# Fitting an antibody to a Flavobacteriales carrier domain

This site on a carrier domain-containing protein from Flavobacteriales mixes greasy helix surfaces, exposed backbone and charges of both signs. A binder has to cover nonpolar atoms without stranding polar ones away from water.

Target sequence: MKIEHFCELLQQELNEKTTITPDTHFKELESYGSLSAVLVMQLVENRFDVSLNPRSFRSINTIDDLVGAIGKEKFD

Starting antibody Fv: VH: EVQLVQSGAEVKKPGASVKVSCKASGYLFTPYIFHWVRQAPGQGLEWIGGIVPVLEFPKYRRKFQGRVTMTADTSTSTVYMELSSLRSEDTAVYYCTRNPNLLGLGIFAYWGQGTLVTVSS VL: DVQVTQSPSSLSASVGDRVTITCRSSQSVPVIYGISLLSWYLHKPGKAPQLLIYGASSRASGVPDRFSGSGSGTDFTLTISSLQPEDFATYYCLQSTPSTNTFGQGTKVEIK

Modelled complex:
């Protein structure tokens, strides 16, 4: 899938009202909470078959960071 | 069977802090969400905040922002809630609770026995 | 901020009565993986709260089938089809979002 579509999925997953872009610091959003982390990790596993470990997730701050952790080759 | 066992009752003076513990059966490496909920005398249930221990990620209800700290110790399978600058209206029974599984989002399935915190002069 | 209001705040009923409690959220309740983030709890003095219903309509394990939930969007209902002696308690709905959790003010069900 394209990175732009991934941003749209993340916006929906986070219940975020504003547009999310690859440089958005999504963990700093007011809509980001305890369920959000679990939802992001589940979205990544379901869509890319990648199991993010909690240590790697702690260091992820932007959508670009998340794309890097998933693997850029898995995007169009 | 998931079991959540909380620390014993506390009596505190106004202005003090209290730290309540909640020991979970099993390991804390799964990204379960632990929540803290309280009930003051004659009042309803009130969500305070939650933490994902394996991610070291707490989130607090805005009302408690600045007074509450939630932490976890994965080596002892224990989560903690510390409430500072205590007032008489913080007198309540404090519960920890956990979701049932990874997809059990927003579900408070397992509950600790509760910890009475009394704030009196 | 999400506001969650239950109706009624209290009621008196007899064993065998059908009891209906409503929960209204000020914002549409999120639906994630087809599951509404709306749940119901029973609370008795001196005991921990007990999960009854999750996903608006799914009974938790061990919960009798006289308890049922329904609703979507902003309006939800808990129904007890035939009230039993052990059902006299305070009932709470919980509305969740990815970042917040808000209880209704509670509905006390008392013996008539």
């Amino acid at each position: 899938m394209k990175i732009e579509h991934f941003c749209e999925l993340l916006q929906q997953e986070l219940n975020e009202k504003t547009t999310i872009t690859p440089d958005t610091h999504f963990k700093e959003l007011e809509s980001y909470g305890s369920l959000s982390a679990v939802l992001v990790m589940q979205l990544v596993e379901n869509r890319f078959d990648v199991s993010l470990n909690p240590r790697s997730f702690r260091s992820i701050n932007t959508i670009d960071d998340l794309v890097g952790a998933i693997g850029k080759e898995k995007f169009d | 069977e998931v079991q959540l066992v909380q620390s014993g009752a506390e009596v505190k003076k106004p202005g003090a802090s209290v730290k309540v513990s909640c020991k979970a059966s099993g390991y804390l490496f799964t990204p379960y969400i632990f929540h803290w909920v309280r009930q003051a005398p004659g009042q309803g249930l009130e969500w305070i905040g939650g933490i994902v221990p394996v991610l070291e990620f707490p989130k607090y209800r805005r009302k408690f922002q600045g007074r509450v700290t939630m932490t976890a110790d994965t080596s002892t399978s224990t989560v903690y809630m510390e409430l500072s600058s205590l007032r008489s209206e913080d007198t309540a029974v404090y519960y920890c609770t956990r979701n049932p599984n990874l997809l059990g989002l927003g579900i408070f399935a397992y509950w600790g026995q509760g910890t009475l915190v009394t704030v009196s002069s | 901020d999400v506001q969650v209001t239950q109706s009624p705040s209290s009621l008196s009923a007899s064993v065998g009565d059908r009891v209906t409690i409503t929960c209204r959220s000020s914002q549409s309740v999120p639906v994630i993986y087809g599951i509404s983030l709306l749940s119901w709890y029973l609370h008795k003095p001196g005991k921990a709260p007990q999960l009854l219903i999750y996903g608006a309509s799914s009974r938790a394990s061990g919960v009798p089938d006289r308890f049922s939930g329904s609703g979507s969007g902003t309006d939800f209902t808990l129904t007890i089809s035939s009230l039993q002696p052990e059902d006299f308690a305070t009932y709470y709905c919980l509305q969740s979002t990815p970042s917040t959790n808000t209880f209704g003010q509670g509905t006390k069900v008392e013996i008539k």

All structures here are computed, so every effect on binding is a prediction rather than a measurement. HC and LC mark the binder's heavy and light chains, each numbered sequentially. Every round mutates the incumbent, the best design so far.

## Round 1

Q: Before I order HC V54I + HC N101E + LC I32L, does it hurt binding?

A: Yes, predicted binding suffers, and the starting design stays. HC V54 rests against target P54, LC I32 meets target L39, and HC N101 has no steady partner. The variant cannot be placed reliably, leaving the cause open.

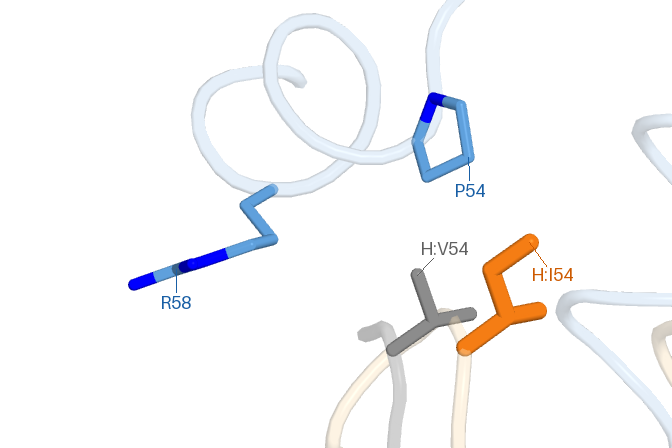
HC V54I near target P54 and R58, with the old side chain gray, the new one orange and target residues blue. The close-ups each come from a single predicted structure, whose polar contacts are dashed; only those that persist from model to model count as bonds in the text.

## Round 2

Q: My budget covers only improved binders. Does HC F29L + HC L102Y + HC L105V qualify?

A: It doesn't; predicted binding goes down. HC F29 and HC L102 only graze the target, while HC L105 covers target L35 and L39. Shorter valine might lose that reach, but no dependable structure confirms this.

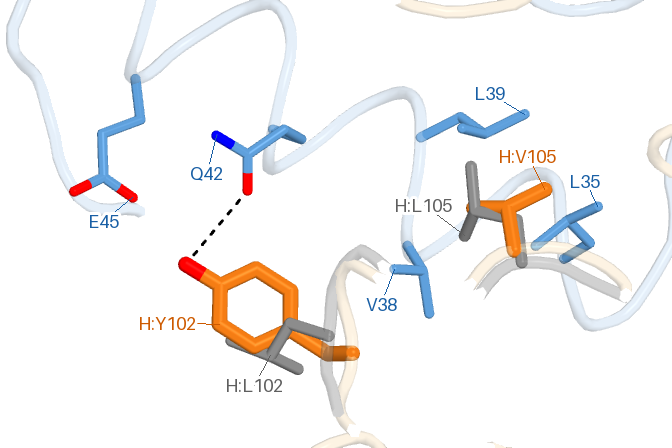
HC L105V + HC L102Y near target L35, V38 and L39.

## Round 3

Q: Is HC I33Y + HC F57I + LC T97E predicted to be the better binder?

A: No, it is predicted worse. HC I33 sits against target S34, L35 and V38, HC F57 lies along target Y32, G33 and S34, and LC T97 makes only glancing contact. The new arrangement is uncertain, though branched isoleucine may fit over glycine less well than a flat ring.

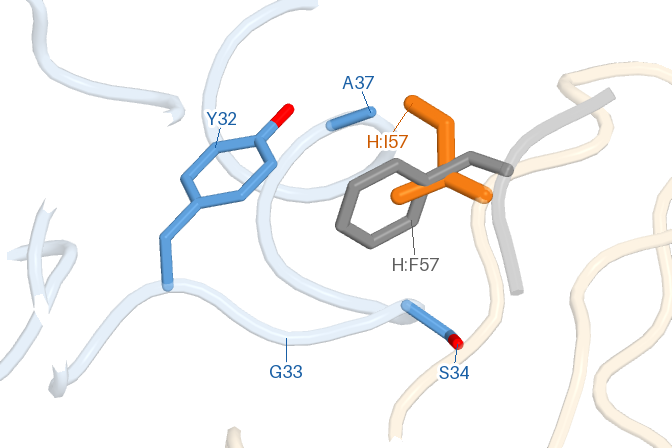
HC F57I near target Y32, G33 and S34.

## Round 4

Q: Does HC F29W + HC V52S + HC E56Q leave binding unchanged?

A: Yes, predicted binding is about the same, so the incumbent stays. HC S52 loses valine's contact with target S34, HC Q56 gives up the salt bridge to target R58, and HC W29 brushes target R55. Both lost contacts look dispensable, unless the mutations offset one another.

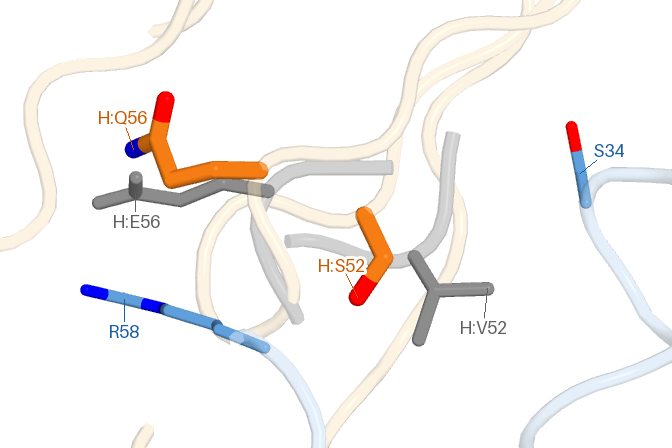
HC E56Q + HC V52S near target S34 and R58.

## Round 5

Q: Is LC T97H + LC S99L expected to enhance or reduce affinity?

A: It is expected to reduce it. LC S99 hydrogen-bonds to the backbone of target S31, and LC T97 skims target N15 and L35. Larger side chains and a missing hydroxyl may suit this spot poorly, but the variant's placement is unresolved.

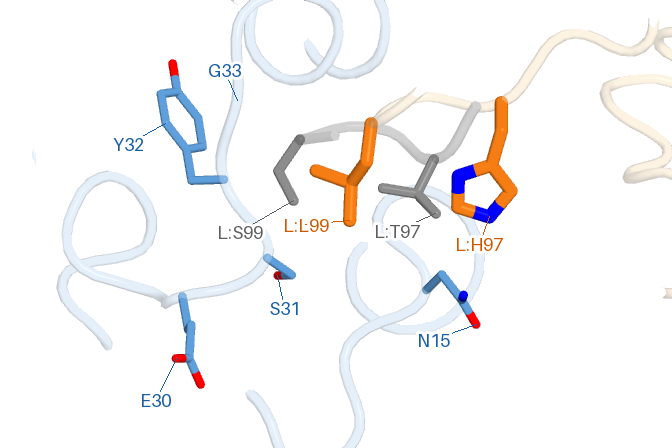
LC S99L + LC T97H near target N15, E30 and S31.

## Round 6

Q: Before HC E56D + LC P30Y goes on the order sheet, does it harm binding?

A: No, it is predicted to help and becomes the incumbent. Where proline grazes target N15, LC Y30 in CDR-L1 presses against it and hydrogen-bonds to the backbone of target E13. Tyrosine's reach plausibly outweighs the losses: shorter HC D56 drops the salt bridge to target R58, and LC S99 loses its hydrogen bond.

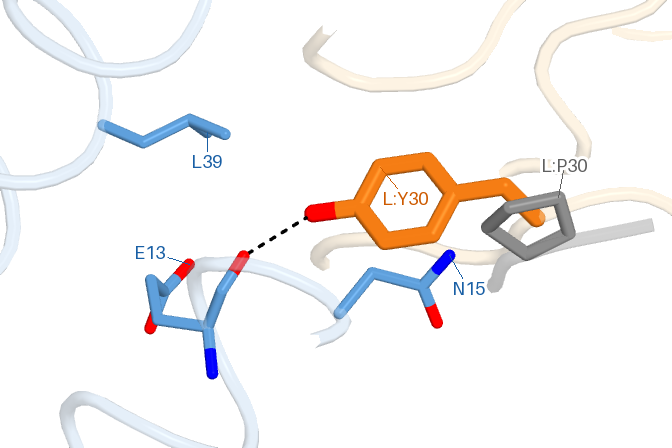
LC P30Y near target E13, N15 and L39.

## Round 7

Q: I can fund only gains in binding. Does HC P31V + HC G106A + LC S96T qualify?

A: It qualifies; predicted binding rises, and all three mutations carry forward. HC V31 in CDR-H1 keeps target M41 and adds target P54, both good nonpolar partners for valine. HC A106 has no steady contact, and LC T96 brushes target L35. Elsewhere, LC P98 gains target L14 while HC L105 leaves target L35 and L39. No single mutation can claim the gain.

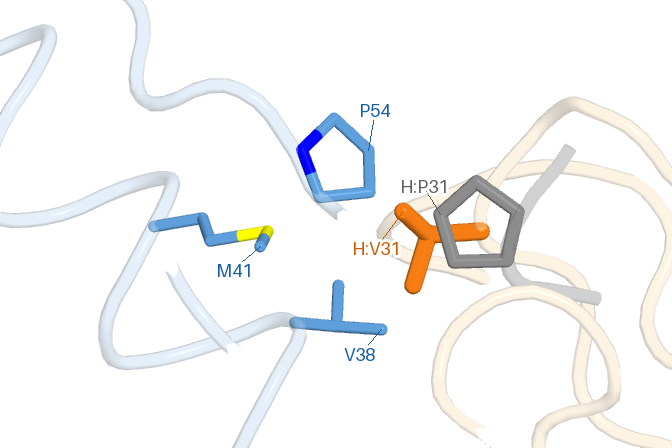
HC P31V near target V38, M41 and P54.

## Round 8

Q: Is HC I33N + HC L55Y + HC L102I predicted to bind better?

A: No, it is predicted far worse. In the incumbent, HC L55 nestles against target P54 and F57, and HC L102 against target V38. No trustworthy complex emerges, but polar asparagine seems a poor replacement for HC I33 beside target L35 and V38.

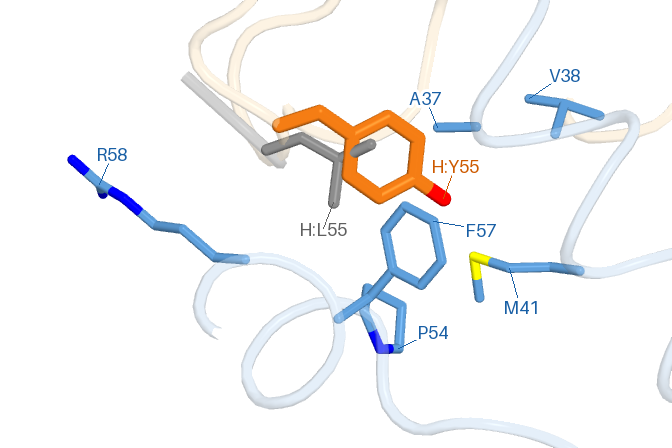
HC L55Y near target M41, P54 and F57.

## Round 9

Q: Does binding stay level with HC L55D + HC F57S?

A: No, predicted binding falls sharply. These CDR-H2 mutations put a charge where leucine meets target P54 and F57, and remove the ring over target G33. Lost nonpolar burial is a likely cause, although the variant's geometry is uncertain.

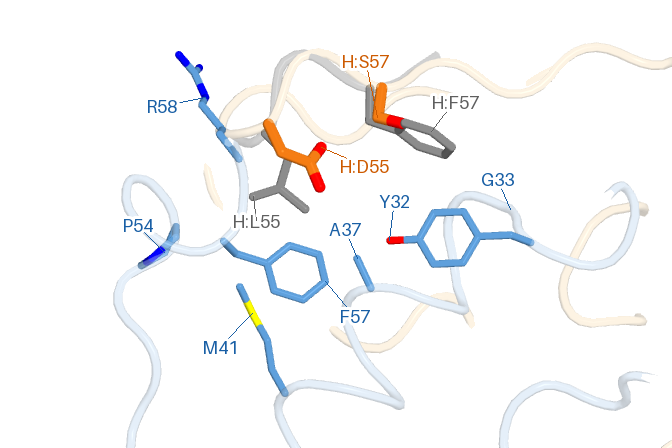
HC L55D + HC F57S, overlaid on the incumbent's pose, near target Y32, G33, P54 and F57.

## Round 10

Q: Should we expect HC L102I + LC Y30P to raise or lower affinity?

A: It is expected to lower it. HC I102 loses leucine's contact with target V38. LC P30 still meets target N15 but lacks tyrosine's hydrogen bond to target E13, while LC S99 gains one to the backbone of target E30. Together with round 6, this suggests the tyrosine matters.

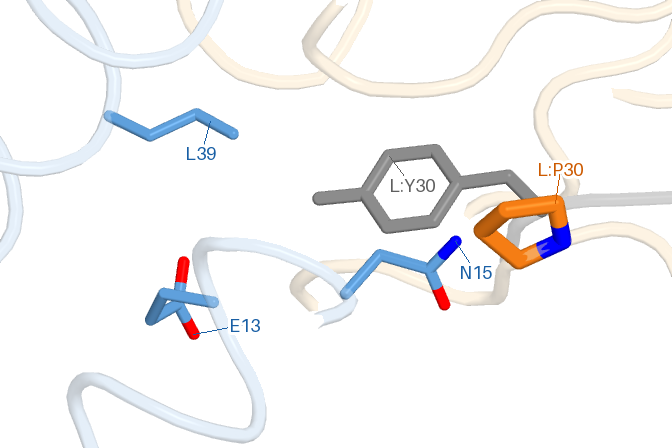
LC Y30P near target E13, N15 and L39.

## Round 11

Q: Before I order HC V54I + LC Y30I + LC I32L, will binding suffer?

A: Yes, it is predicted to suffer badly. Isoleucine cannot reproduce the side-chain hydrogen bond from LC Y30 to target E13. The other two mutations also appear in round 1's decline, and without a reliable structure the blame cannot be divided.

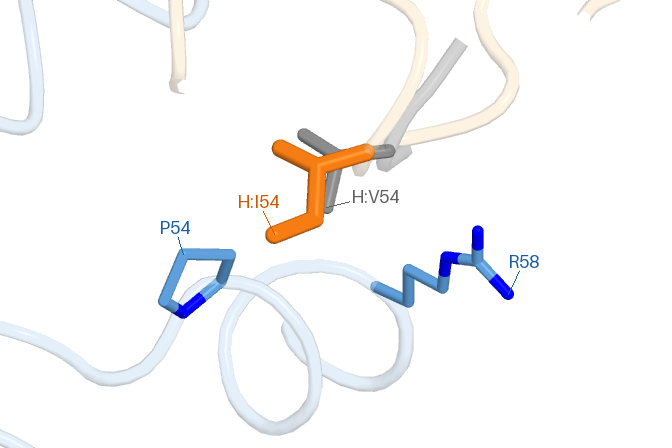
HC V54I near target P54 and R58.

## Round 12

Q: Only stronger binders fit my budget. Does HC V54I + HC L103F make the cut?

A: It doesn't; predicted binding drops. HC I54 keeps valine's contacts and adds target R55. Where leucine skims target Q42, HC F103 lies against target V38 and Q42, with a backbone hydrogen bond to the latter. HC V31 loses target P54, but the contacts do not clearly explain the decline.

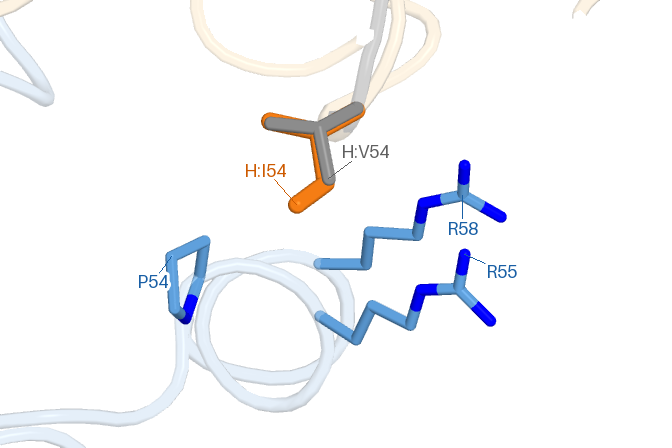
HC V54I near target P54, R55 and R58.

## Round 13

Q: Is HC I33M + HC L55M + HC F57T predicted to beat the incumbent?

A: No, it is predicted far worse, with no dependable placement. Flexible methionines replace branched side chains against target L35 and P54, and threonine replaces the ring along target Y32 to S34. Shape may matter here as well as greasiness.

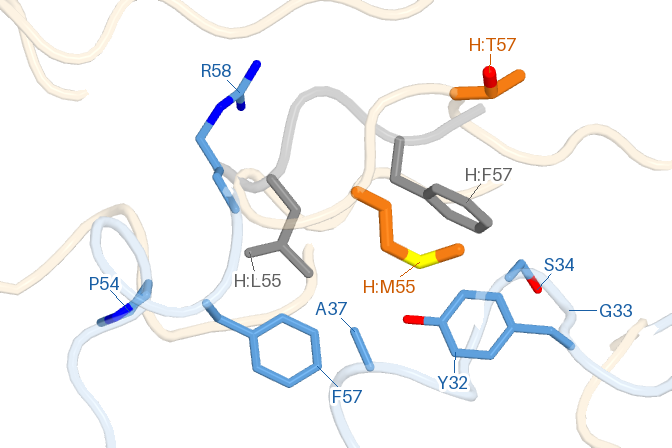
HC L55M + HC F57T near target Y32, G33, P54 and F57.

## Round 14

Q: Does HC V54I + LC Y30I leave binding as it is?

A: No, predicted binding drops steeply. HC I54 again adds target R55. LC I30 keeps target N15 but loses the hydrogen bond to target E13, and LC P98 loses target L14. A large decline thus occurs even without round 11's LC I32L, again suggesting a role for tyrosine.

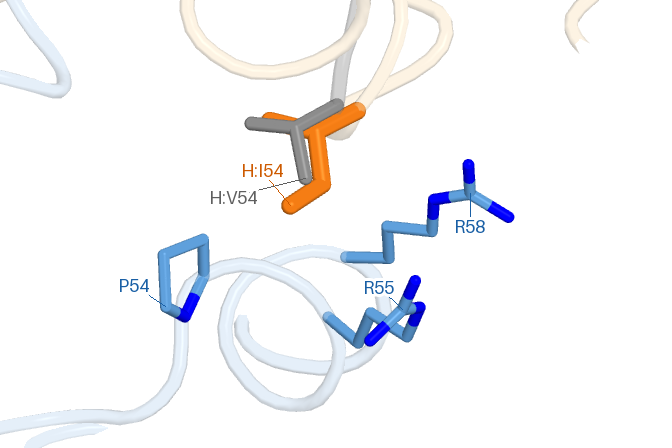
HC V54I near target P54, R55 and R58.

## Round 15

Q: Is HC I33N + HC F57Q + HC L102Y expected to strengthen or weaken affinity?

A: It is expected to weaken it greatly. Nonpolar side chains covering target Y32 to L35 and V38 all become more polar. Burying them may cost favorable contact with water, though the modelled complex is too uncertain to tell.

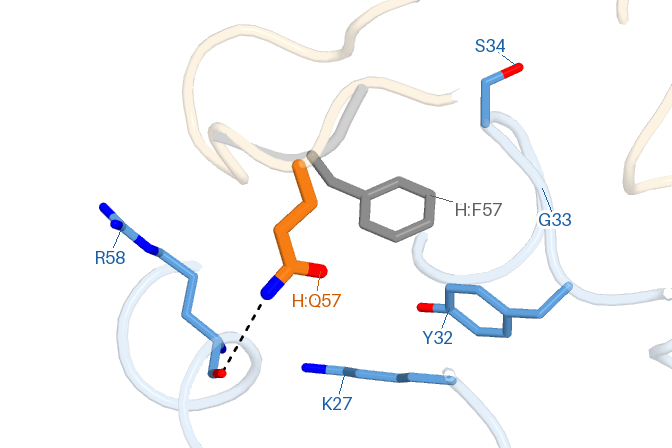
HC F57Q near target Y32, G33 and S34.

## Round 16

Q: Before I request HC V31F + HC I33Q + LC S99R, does it hurt binding?

A: Yes, predicted binding suffers severely. Bulky groups replace compact HC V31, against target M41 and P54, and LC S99, against target S31, while HC I33 turns polar. Crowding and lost nonpolar contact are plausible, but the variant has no convincing placement.

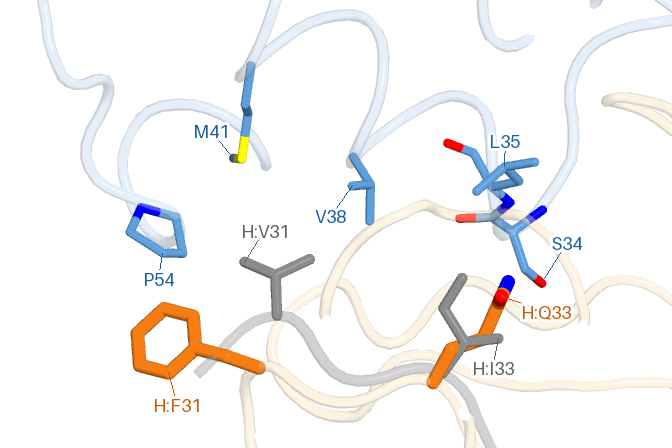
HC V31F + HC I33Q, overlaid on the incumbent's pose, near target L35, V38, M41 and P54.

## Round 17

Q: I can pay only for better binding. Does HC F29E + HC N101I + HC L102K qualify?

A: It does; predicted binding goes up, making this the incumbent. HC F29 has no steady partner, whereas HC E29 forms a salt bridge with target R55. In CDR-H3, neither HC I101 nor HC K102 holds the target, so leucine's contact with target V38 goes. LC Y33 gains a hydrogen bond to target E13. The new polar pairings may explain the gain, though no mutation is tested alone.

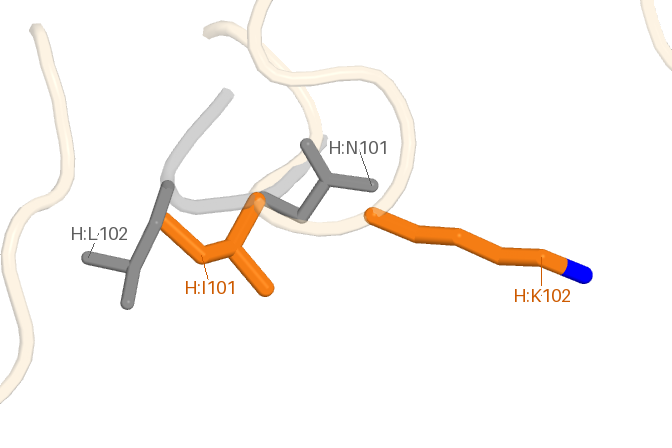
HC L102K + HC N101I, with the earlier binder overlaid on the new pose and no target residue near enough to draw.

## Round 18

Q: Is HC F108M + LC V29T + LC I32L predicted to be the better binder?

A: No, it is predicted comparable, and the incumbent stays. The first two positions lack steady target contact before and after. LC I32L trades target E13 for target L39, HC L103 gains target Q42, and LC Y33 loses its hydrogen bond. These shifts may cancel.

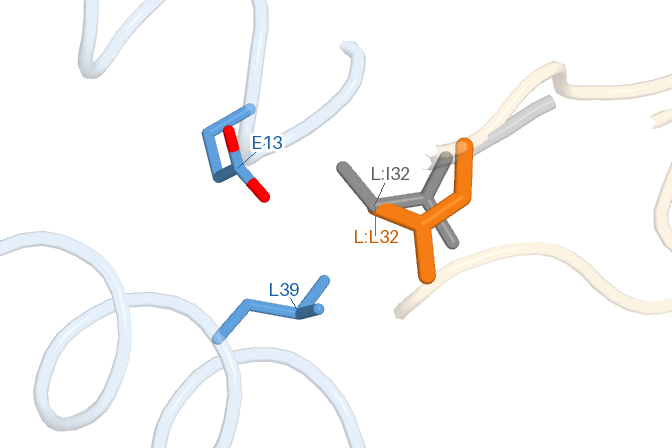
LC I32L near target E13 and L39.

## What this target wants

The best design comes from round 17 and carries HC F29E + HC P31V + HC E56D + HC N101I + HC L102K + HC G106A + LC P30Y + LC S96T. It is predicted to bind far better than the start, with moderate confidence in the modelled interface.

Final sequence: VH: EVQLVQSGAEVKKPGASVKVSCKASGYLETVYIFHWVRQAPGQGLEWIGGIVPVLDFPKYRRKFQGRVTMTADTSTSTVYMELSSLRSEDTAVYYCTRNPIKLGLAIFAYWGQGTLVTVSS VL: DVQVTQSPSSLSASVGDRVTITCRSSQSVYVIYGISLLSWYLHKPGKAPQLLIYGASSRASGVPDRFSGSGSGTDFTLTISSLQPEDFATYYCLQTTPSTNTFGQGTKVEIK

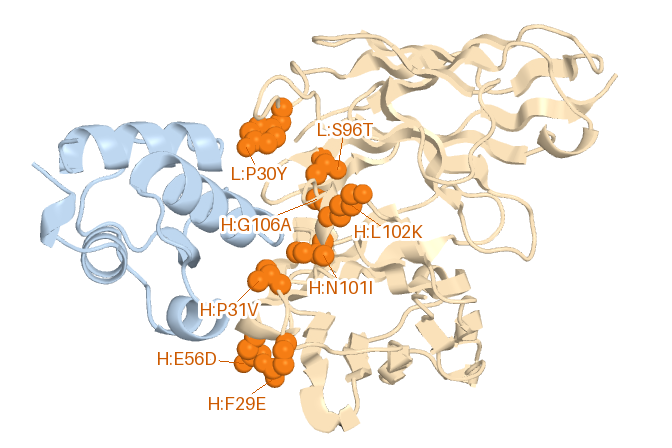
The whole final complex, with the target pale blue, the binder pale orange and side chains that differ from the start as orange spheres.

The predictions favor a branched, nonpolar center: HC I33 on target S34 and L35, and HC V31, HC V54 and HC L55 around target P54. Beside them, aromatic HC F57 covers target Y32 to S34. LC P98, never varied, adds nonpolar contact and backbone hydrogen bonds.

Around that center, they favor matched polar groups: tyrosine at LC 30 reaching the backbone of target E13, and an acid at HC 29 facing target R55. Basic HC K59 and HC R62, also never varied, engage target E30. The salt bridge to target R58 appears optional.

They disfavor combinations that replace HC I33, HC L55, HC F57 or LC Y30, or that enlarge HC V54 or LC S99. Because the mutations always come in groups, each of these preferences remains an inference.